# Nanobody substitutions against a maltodextrin ABC transporter ATP-binding protein

The target is the maltodextrin ABC transporter ATP-binding protein from Mycoplasmatota.

Target sequence: MKLGDKIILINEGRIIQHSSPQELYEKPLNLFAAKFIGYPEINLIKQDQNYSYYIRHNKIKIDEKSLKPNAIVVNKKHLGENINYTLEFNNFKINLLSKNNYEISSKLHISFDDKDILKYNQKGELVS

Starting nanobody, numbered sequentially along the chain: QVQLVETGGGLVQAGGSLRLSCAASGRTISDYHMAWFRQAPGTEREFVALILRIGITFYADSVKGRFVISRDNDKNMAYLQMNSLKSEDTAIYYCGAASRRFSGIPGYPSDILYWGQGTQVTVSS

Folding the sequences together gives this model.
């Protein structure tokens, strides 16, 4: 095992997670870790009294030819080959990277798989 | 491969409540998102409620706060509790099962792999 294959994330003097960079990105055990690691920041897509639900930008798919739009482009920022889009979806603003060019106010269809949704409790702990 | 049968429809006074049940057979619903749609005469089926395999729920704006979708994977059932019913809720209500990929809210009929036969809900003033 190479020591450089794992990262220890510490917050407020406590070890939050000790895992590979990929594991930390894919399964952040704490919401602080989830928001701190990765770009764009992890997207909040639903919240209730007990839980908050997040998804990484790379787990969201865009259907450019759909007649069933569910999101609107509200901002874009060029980052070389990629564009960081801000979309409005279900009254949430989400960010994702794409190489495709969409105009502000364009209507898009986005989809995701529920296996990719990360659920956090009120203490910011990963529940599923 | 999944057969869905809705029950619990009927005639109800405005302001009343009904509970719809959707019994599945053939396969367990644990592999599917479950949804309710409704159709009034002369209209397309419209989305009512969705519950994901992991229990997250979504509702059409017209029913939010009044309807509650739930599921019981052990009994292979999905439910729609309808409260504070209005005349505009009159429709045939359909249970649907969708596989893992979901296209957000509102849901579309084309996302549904298996449909039930429907149950009539009539709300009188």
């Amino acid at each position: 095992m190479k020591l450089g294959d794992k990262i220890i994330l510490i917050n407020e003097g406590r070890i939050i997670q000790h895992s590979s960079p990929q594991e930390l990105y894919e399964k952040p055990l704490n919401l602080f870790a989830a928001k701190f690691i990765g770009y764009p920041e992890i997207n909040l897509i639903k919240q209730d009294q007990n839980y908050s639900y997040y998804i990484r930008h790379n787990k969201i798919k865009i259907d450019e030819k759909s007649l069933k739009p569910n999101a609107i482009v509200v901002n874009k920022k060029h980052l070389g080959e990629n564009i960081n889009y801000t979309l409005e979806f279900n009254n949430f603003k989400i960010n994702l990277l794409s190489k495709n060019n969409y105009e502000i106010s364009s209507k898009l269809h986005i989809s995701f798989d529920d296996k990719d949704i990360l659920k956090y409790n009120q203490k910011g702990e990963l529940v599923s | 491969q999944v057969q869905l049968v809705e029950t619990g429809g009927g005639l109800v006074q405005a302001g009343g409540s009904l509970r719809l049940s959707c019994a599945a057979s053939g396969r367990t619903i644990s592999d599917y998102h479950m949804a309710w749609f409704r159709q009034a005469p002369g209209t397309e089926r419209e989305f009512v409620a969705l519950i994901l395999r992991i229990g997250i729920t979504f509702y059409a704006d017209s029913v939010k706060g009044r309807f509650v979708i739930s599921r019981d994977n052990d009994k292979n059932m999905a439910y729609l509790q309808m409260n504070s019913l209005k005349s505009e809720d009159t429709a045939i209500y359909y249970c649907g099962a969708a596989s893992r990929r979901f296209s957000g809210i509102p849901g579309y009929p084309s996302d549904i792999l298996y449909w039930g036969q429907g149950t009539q809900v009539t709300v009188s003033s």

Every structure and every verdict below comes from computation rather than measurement, so whether any of these designs binds is unknown.

## Trial 1: Phe102 to Tyr

Phe102 sits in the nanobody's CDR3 loop. The starting design had no reliably modelled placement on the target, so nothing can be said about what this residue touched. The substitution keeps the aromatic ring and adds a hydroxyl.

The result was a predicted loss, and Phe102 stayed. The Tyr version had no trustworthy placement either, so the contacts offer no explanation.

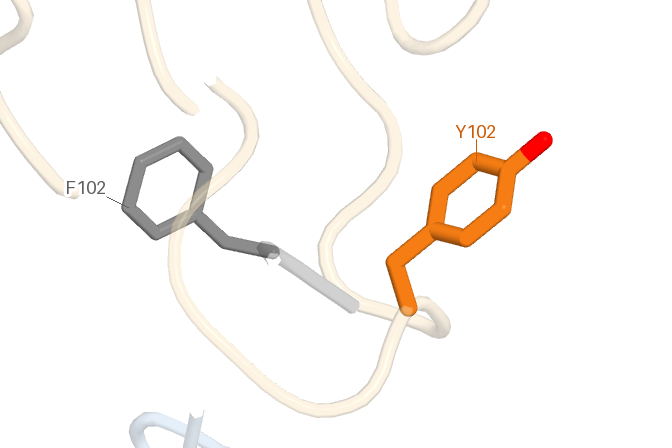
Close-up of Phe102 to Tyr, old side chain gray and new one orange, with the old binder laid onto the new pose; no target residue (blue) is close enough to be drawn. These views use one predicted model apiece and draw its polar contacts as dashes; the text follows the consensus of the predictions, so the two can differ.

## Trial 2: Ile105 to Pro and Gly107 to Ile

Two CDR3 residues changed together in the starting design, Ile105 to Pro and Gly107 to Ile. Again, there were no dependable earlier contacts to compare.

Predicted affinity was higher, and the pair was carried forward. The complex could now be read: Pro105 rested against the target's Asn90, in a loop, while Ile107 made no lasting contact. Proline and isoleucine both restrict a backbone more than glycine does, so a less flexible CDR3 may have helped. The two were not tested apart, so neither can claim the gain.

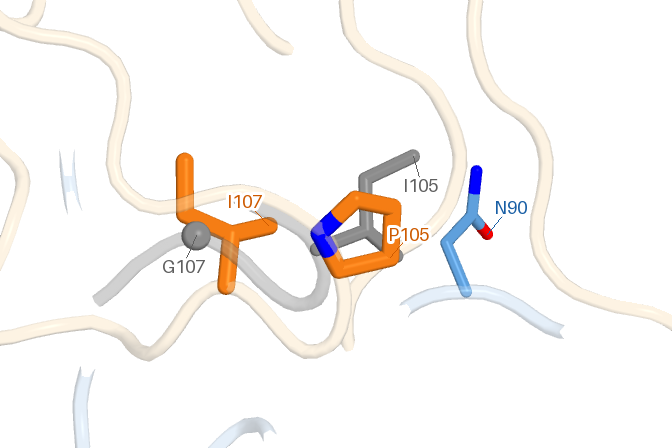
Close-up of Ile105 to Pro and Gly107 to Ile, with the target's Asn90.

## Trial 3: Ser110 to Tyr

Ser110, also in CDR3, hydrogen-bonded through its side chain to the target's Lys68, a loop residue. Tyr also carries a hydroxyl, but on a much larger side chain.

This brought a predicted loss, so Ser110 was kept. The Tyr variant gave no pose clear enough to show new contacts. Size is a plausible reason: a bulky ring may not fit where a small polar residue did.

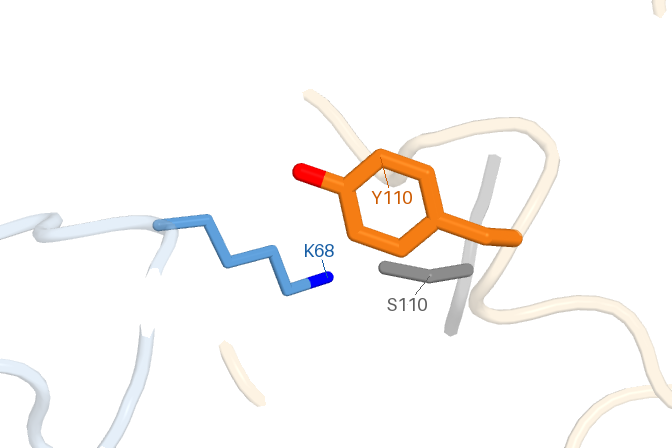
Close-up of Ser110 to Tyr, with the target's Lys68.

## Trial 4: Arg53 to Lys

Arg53 is in CDR2. In the best design so far it formed salt bridges with the target's Asp113 and Asp114, lay against Asp114, and hydrogen-bonded to Asp114 through its own backbone. Lys preserves the positive charge.

Predicted affinity was much lower, and Arg53 remained. No reliable placement was found for the Lys version. Charge alone therefore seems insufficient here; arginine's larger, flatter charged group may be better suited to engaging two neighboring acids.

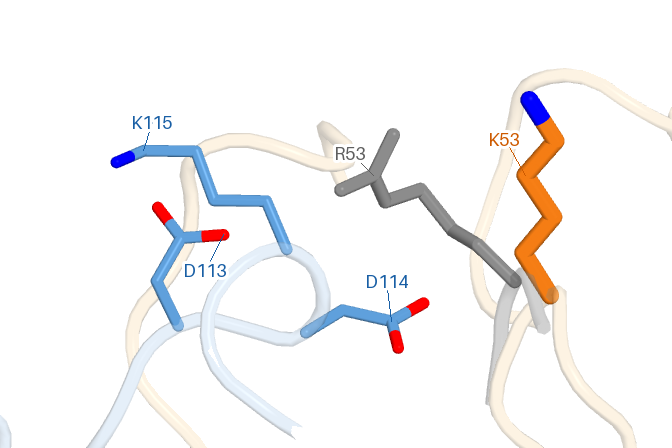
Close-up of Arg53 to Lys, with the target's Asp113, Asp114 and Lys115.

## Trial 5: Pro106 to Ala

Pro106, in CDR3, made only slight contact with the target's Pro69 and Asn70. Ala is smaller and leaves the backbone freer to move.

The model returned a predicted loss, and Pro106 stayed. With no settled pose for the variant, its contacts are unknown. Since the proline touched so little, its value may lie more in stiffening the loop than in contact.

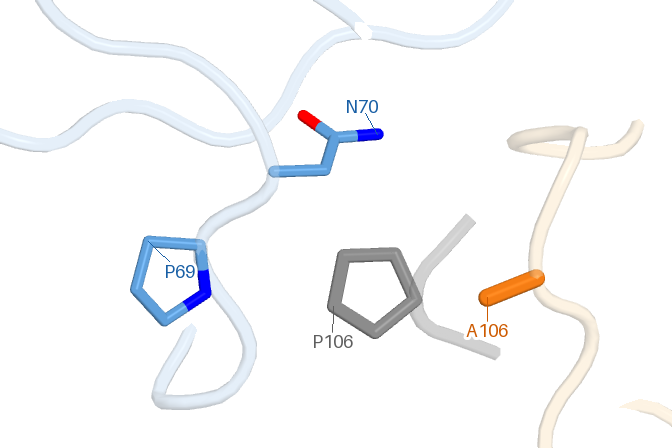
Close-up of Pro106 to Ala, with the target's Pro69 and Asn70.

## Trial 6: Ile54 to Thr

Ile54 neighbors Arg53 in CDR2. Its backbone hydrogen-bonded to the target's Asp114, and its greasy side chain rested on Asp114 and Ile117. Thr is smaller and brings a hydroxyl.

There was a predicted gain, and Thr54 joined the best design so far. The backbone bond and the contact with Asp114 remained, the side chain added its own hydrogen bond to Asp114, and the contact with Ile117 disappeared. The binder's Leu52 also came to rest on Asp114, though Arg53 now lay near the like-charged Lys115. A polar side chain probably suits the acidic Asp114 better than a purely hydrophobic one.

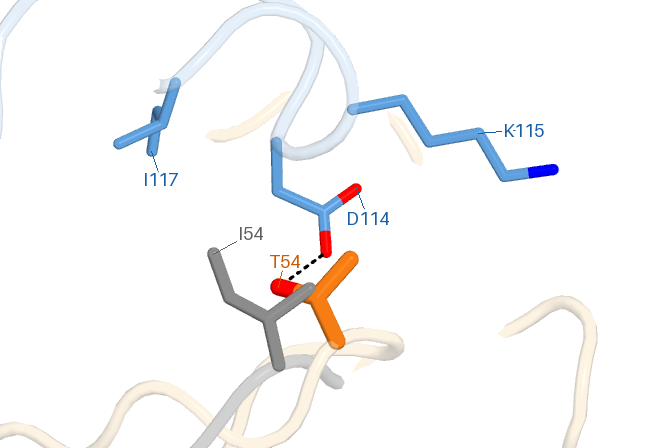
Close-up of Ile54 to Thr, with the target's Asp114, Lys115 and Ile117.

## Trial 7: Ser103 to Trp

Ser103, in CDR3, lightly brushed a strand-rich patch of the target: Asn70, Phe89, His109, Ile110 and Ser111. Trp replaces that small polar residue with a large aromatic one.

Predicted affinity came out lower, and Ser103 was retained. Trp103 did reach hydrophobic company, covering the target's Ile45, Phe89, Phe112 and Ile117. Meanwhile, the binder's Arg101 moved away from Lys61 and lost its side-chain hydrogen bond to the backbone of Ser111. The new hydrophobic contact may not have repaid that lost polar one.

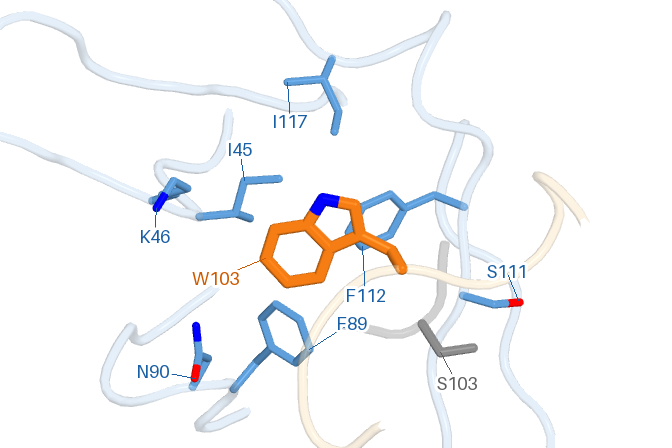
Close-up of Ser103 to Trp, with target residues including Ile45, Phe89, Phe112 and Ile117.

## Trial 8: Arg53 to Leu, Ile56 to Thr and Ser103 to Gly

Three substitutions came together. Arg53 still bridged the target's Asp113 and Asp114, with its backbone bonded to Asp114 and its side chain also against Lys115, a like charge. Ile56, in CDR2, covered Lys46, Tyr53 and Ile117. Ser103 made the same light contacts as before.

A large predicted loss followed, and none of the three was kept. The variant had no dependable pose. Leu cannot pair with the two acids, which may have contributed, but the trial cannot divide the loss among the three changes.

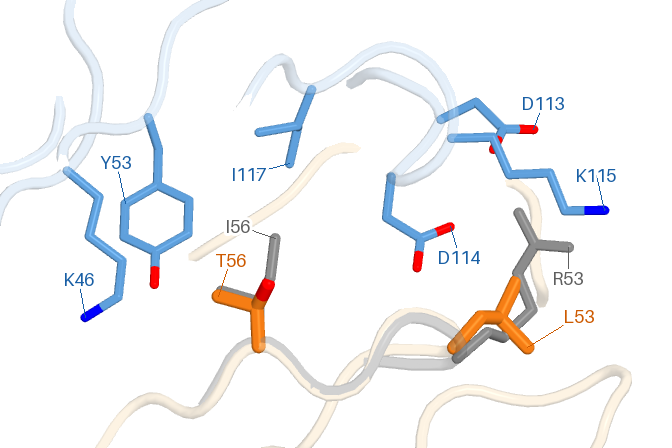
Close-up of Arg53 to Leu and Ile56 to Thr, the variant laid onto the earlier design's pose, with target residues including Tyr53, Asp113, Asp114 and Ile117.

## Trial 9: Arg53 to Tyr and Arg101 to Lys

Arg53 had the contacts just described. Arg101, in CDR3, lay against the target's Lys61 and Phe112, and its side chain hydrogen-bonded to both the backbone and the side chain of Ser111. It did so despite sitting close to the like charge of Lys61.

Predicted affinity dropped sharply, so both arginines stayed. No new contacts could be read. Tyr gives up the positive charge facing two acids, a likely handicap, but the share owed to Arg101 is unresolved.

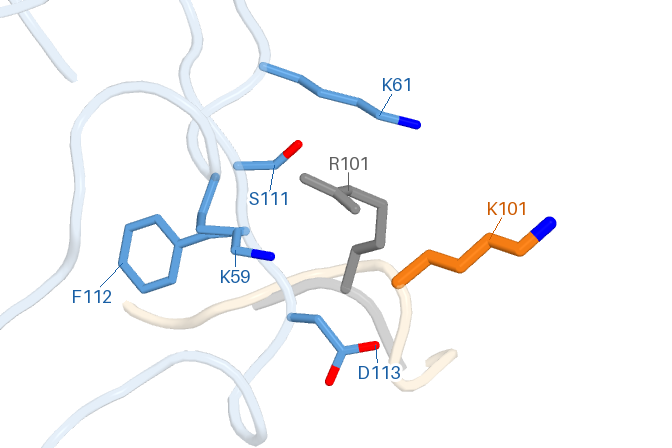
Close-up of Arg101 to Lys, the variant laid onto the earlier design's pose, with target residues including Lys61, Ser111 and Phe112.

## Trial 10: Thr57 to Ser and Ser103 to Asn

Thr57, in CDR2, hydrogen-bonded through its backbone to the target's Lys46. Ser103 still made only light contacts. Both substitutions are modest and keep polar side chains.

Even so, the predicted loss was large, and neither was carried forward. The variant lacked a reliable pose, and the earlier contacts do not explain so steep a drop. Nor can the two changes be separated.

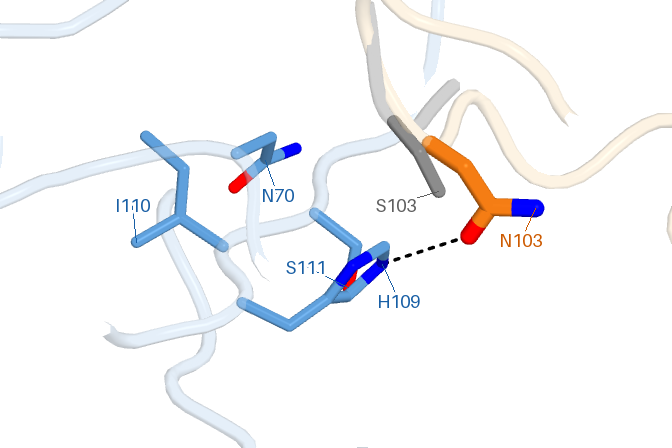
Close-up of Ser103 to Asn, with the target's Asn70, His109, Ile110 and Ser111.

## Trial 11: Phe58 to Tyr

Phe58, at the end of CDR2, lay against the target's Lys46. Tyr keeps the ring and adds a hydroxyl.

The change gave a predicted gain, and Tyr58 entered the best design so far. It still covered Lys46. Elsewhere, Thr54 gained contact with Lys115, while Pro106 left Asn70 and Tyr108 lost both its contact with Lys68 and its side-chain hydrogen bond to the backbone of Pro69. These mixed changes do not clearly explain the gain; a more polar ring beside a charged lysine is one possibility.

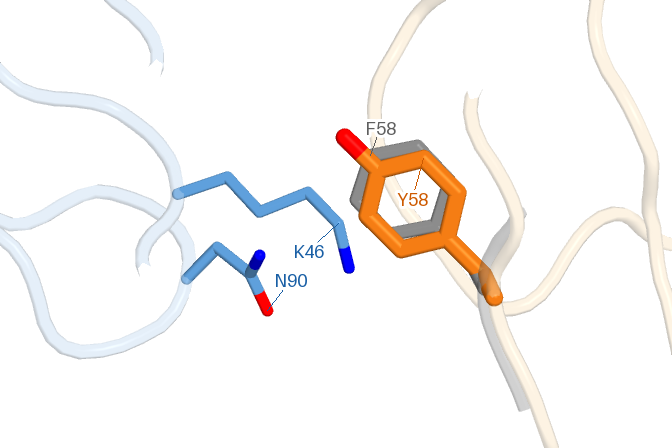
Close-up of Phe58 to Tyr, with the target's Lys46 and Asn90.

## Trial 12: Ser103 to Lys

In the best design so far, Ser103 now hydrogen-bonded through its backbone to the target's Asn70 and through its side chain to His109. Lys is long and positively charged.

Predicted affinity was far lower, and Ser103 stayed. The Lys variant had no pose worth interpreting. A long charged chain may be hard to accommodate where a small hydroxyl-bearing one had settled.

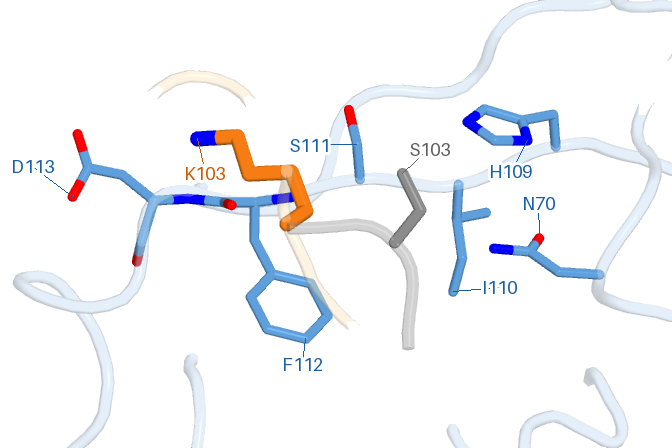
Close-up of Ser103 to Lys, the variant laid onto the earlier design's pose, with target residues including Asn70, His109 and Ser111.

## Trial 13: Phe102 to Tyr and Ser103 to Trp

Phe102 now had readable contacts: it rested on the target's Phe112, and the two residues shared a backbone-to-backbone hydrogen bond. Ser103 kept its bonds to Asn70 and His109. Both residues changed at once.

The outcome was a large predicted loss, so the pair was dropped. No clear pose emerged. Trp cannot replace serine's small hydroxyl in kind, which may matter, but this trial alone does not separate the two.

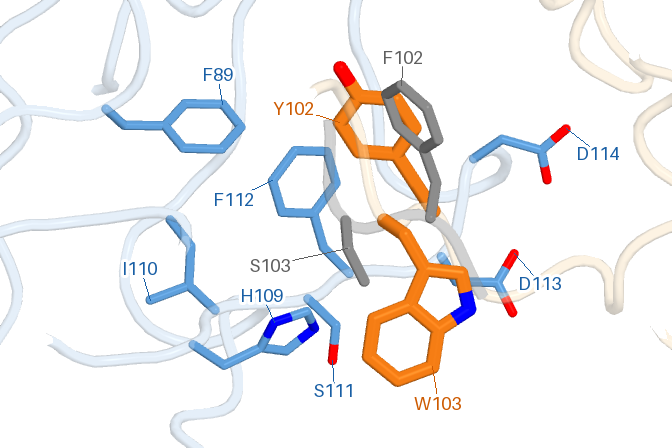
Close-up of Phe102 to Tyr and Ser103 to Trp, with target residues including His109, Phe112 and Asp113.

## Trial 14: Ser103 to Trp

Here the Trp substitution was made alone, again replacing a Ser103 bonded to Asn70 and His109.

Predicted affinity again fell by a wide margin, and Ser103 remained. The variant's contacts could not be read. Trp103 is thus enough to cause a large predicted loss in this background without Tyr102, perhaps because its bulk disturbs the closely bonded loop.

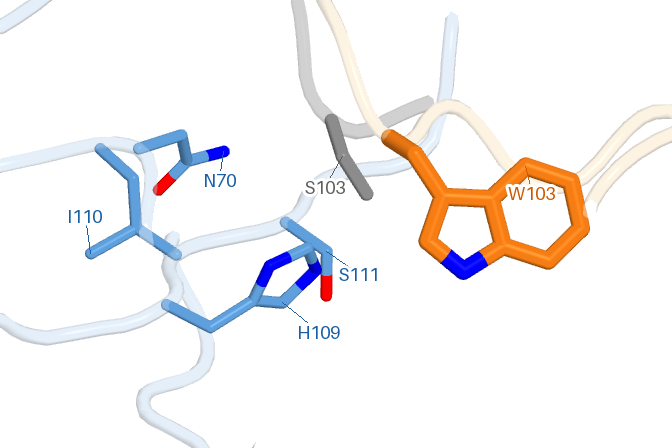
Close-up of Ser103 to Trp, with the target's Asn70, His109, Ile110 and Ser111.

## Trial 15: Phe102 to Tyr, Ser103 to Trp and Leu113 to Asp

Phe102 and Ser103 had the contacts described above. The binder's Leu113, farther along CDR3, had no lasting contact with the target. All three were replaced together.

This produced a large predicted gain, and the trio was adopted. The binder shifted on the target. Tyr102 now covered the target's Lys61, Phe112 and Asp113, and Trp103 shared a backbone-to-backbone hydrogen bond with Phe112. Arg101 gave up Lys61 and the backbone of Ser111 but gained a salt bridge with the target's Asp113. Pro105 added a backbone hydrogen bond to Asn70, while His33 left Asp114.

Trial 13 had the same background without the binder's Asp113, so that residue turned a large loss into a large gain. It does not touch the target itself, so its effect is probably indirect, perhaps through the loop's shape.

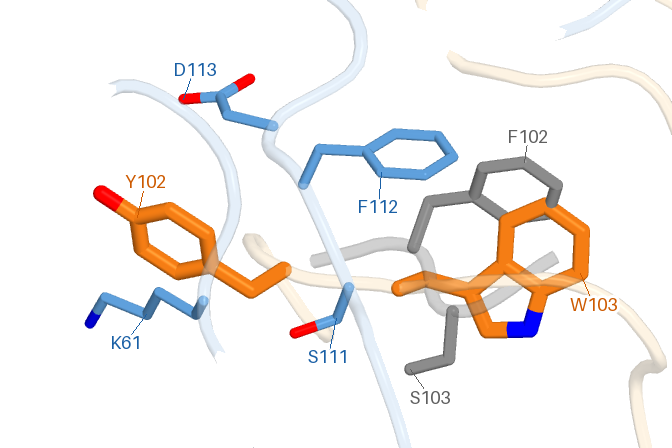
Close-up of Phe102 to Tyr and Ser103 to Trp, the old binder laid onto the new pose, with the target's Lys61, Ser111, Phe112 and Asp113.

## The overall best design

The design from trial 15 is the overall best, with a large predicted gain over the start and a confidently modelled interface.

Final sequence: QVQLVETGGGLVQAGGSLRLSCAASGRTISDYHMAWFRQAPGTEREFVALILRTGITYYADSVKGRFVISRDNDKNMAYLQMNSLKSEDTAIYYCGAASRRYWGPPIYPSDIDYWGQGTQVTVSS

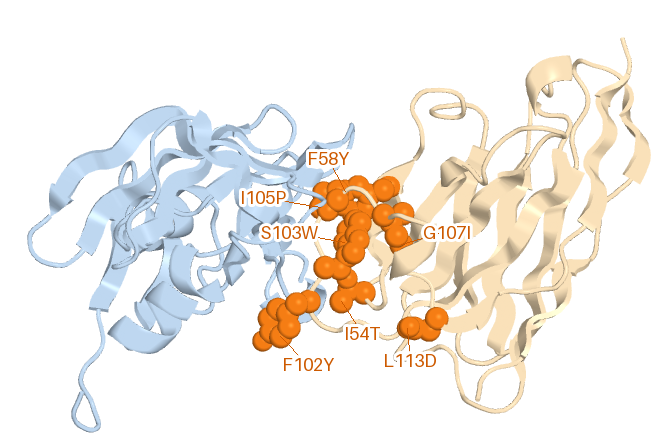
The whole final complex, target pale blue and binder pale orange, with the side chains that differ from the start as orange spheres.

## What this target wants from a binder

The predictions favor a CDR2 that meets the target's acidic pair, Asp113 and Asp114, with arginine at position 53. Lys alone brought a large loss, and Leu and Tyr fared no better in combinations. Beside it, small, polar Thr54 was favored over Ile. Tyr58 was favored over Phe against Lys46. Ile56 and Thr57 also make contacts worth keeping, though each was changed only alongside other residues.

In CDR3, the predictions favor Pro106 over Ala and small, polar Ser110 over Tyr near Lys68. Pro105 and Ile107 helped as a pair. Arg101 ends up paired with the target's Asp113; Lys there was tried only together with a change at Arg53, so its own cost is unknown.

Positions 102, 103 and 113 are best treated as a set. Tyr102 with Trp103 was favored only once the binder also had Asp113, and that Asp was never tried alone. Without it, Trp103 lost every time, as did Lys103.

The predictions advise against removing the positive charge at position 53, placing a bulky ring at position 110, or judging a CDR3 substitution apart from its neighbors.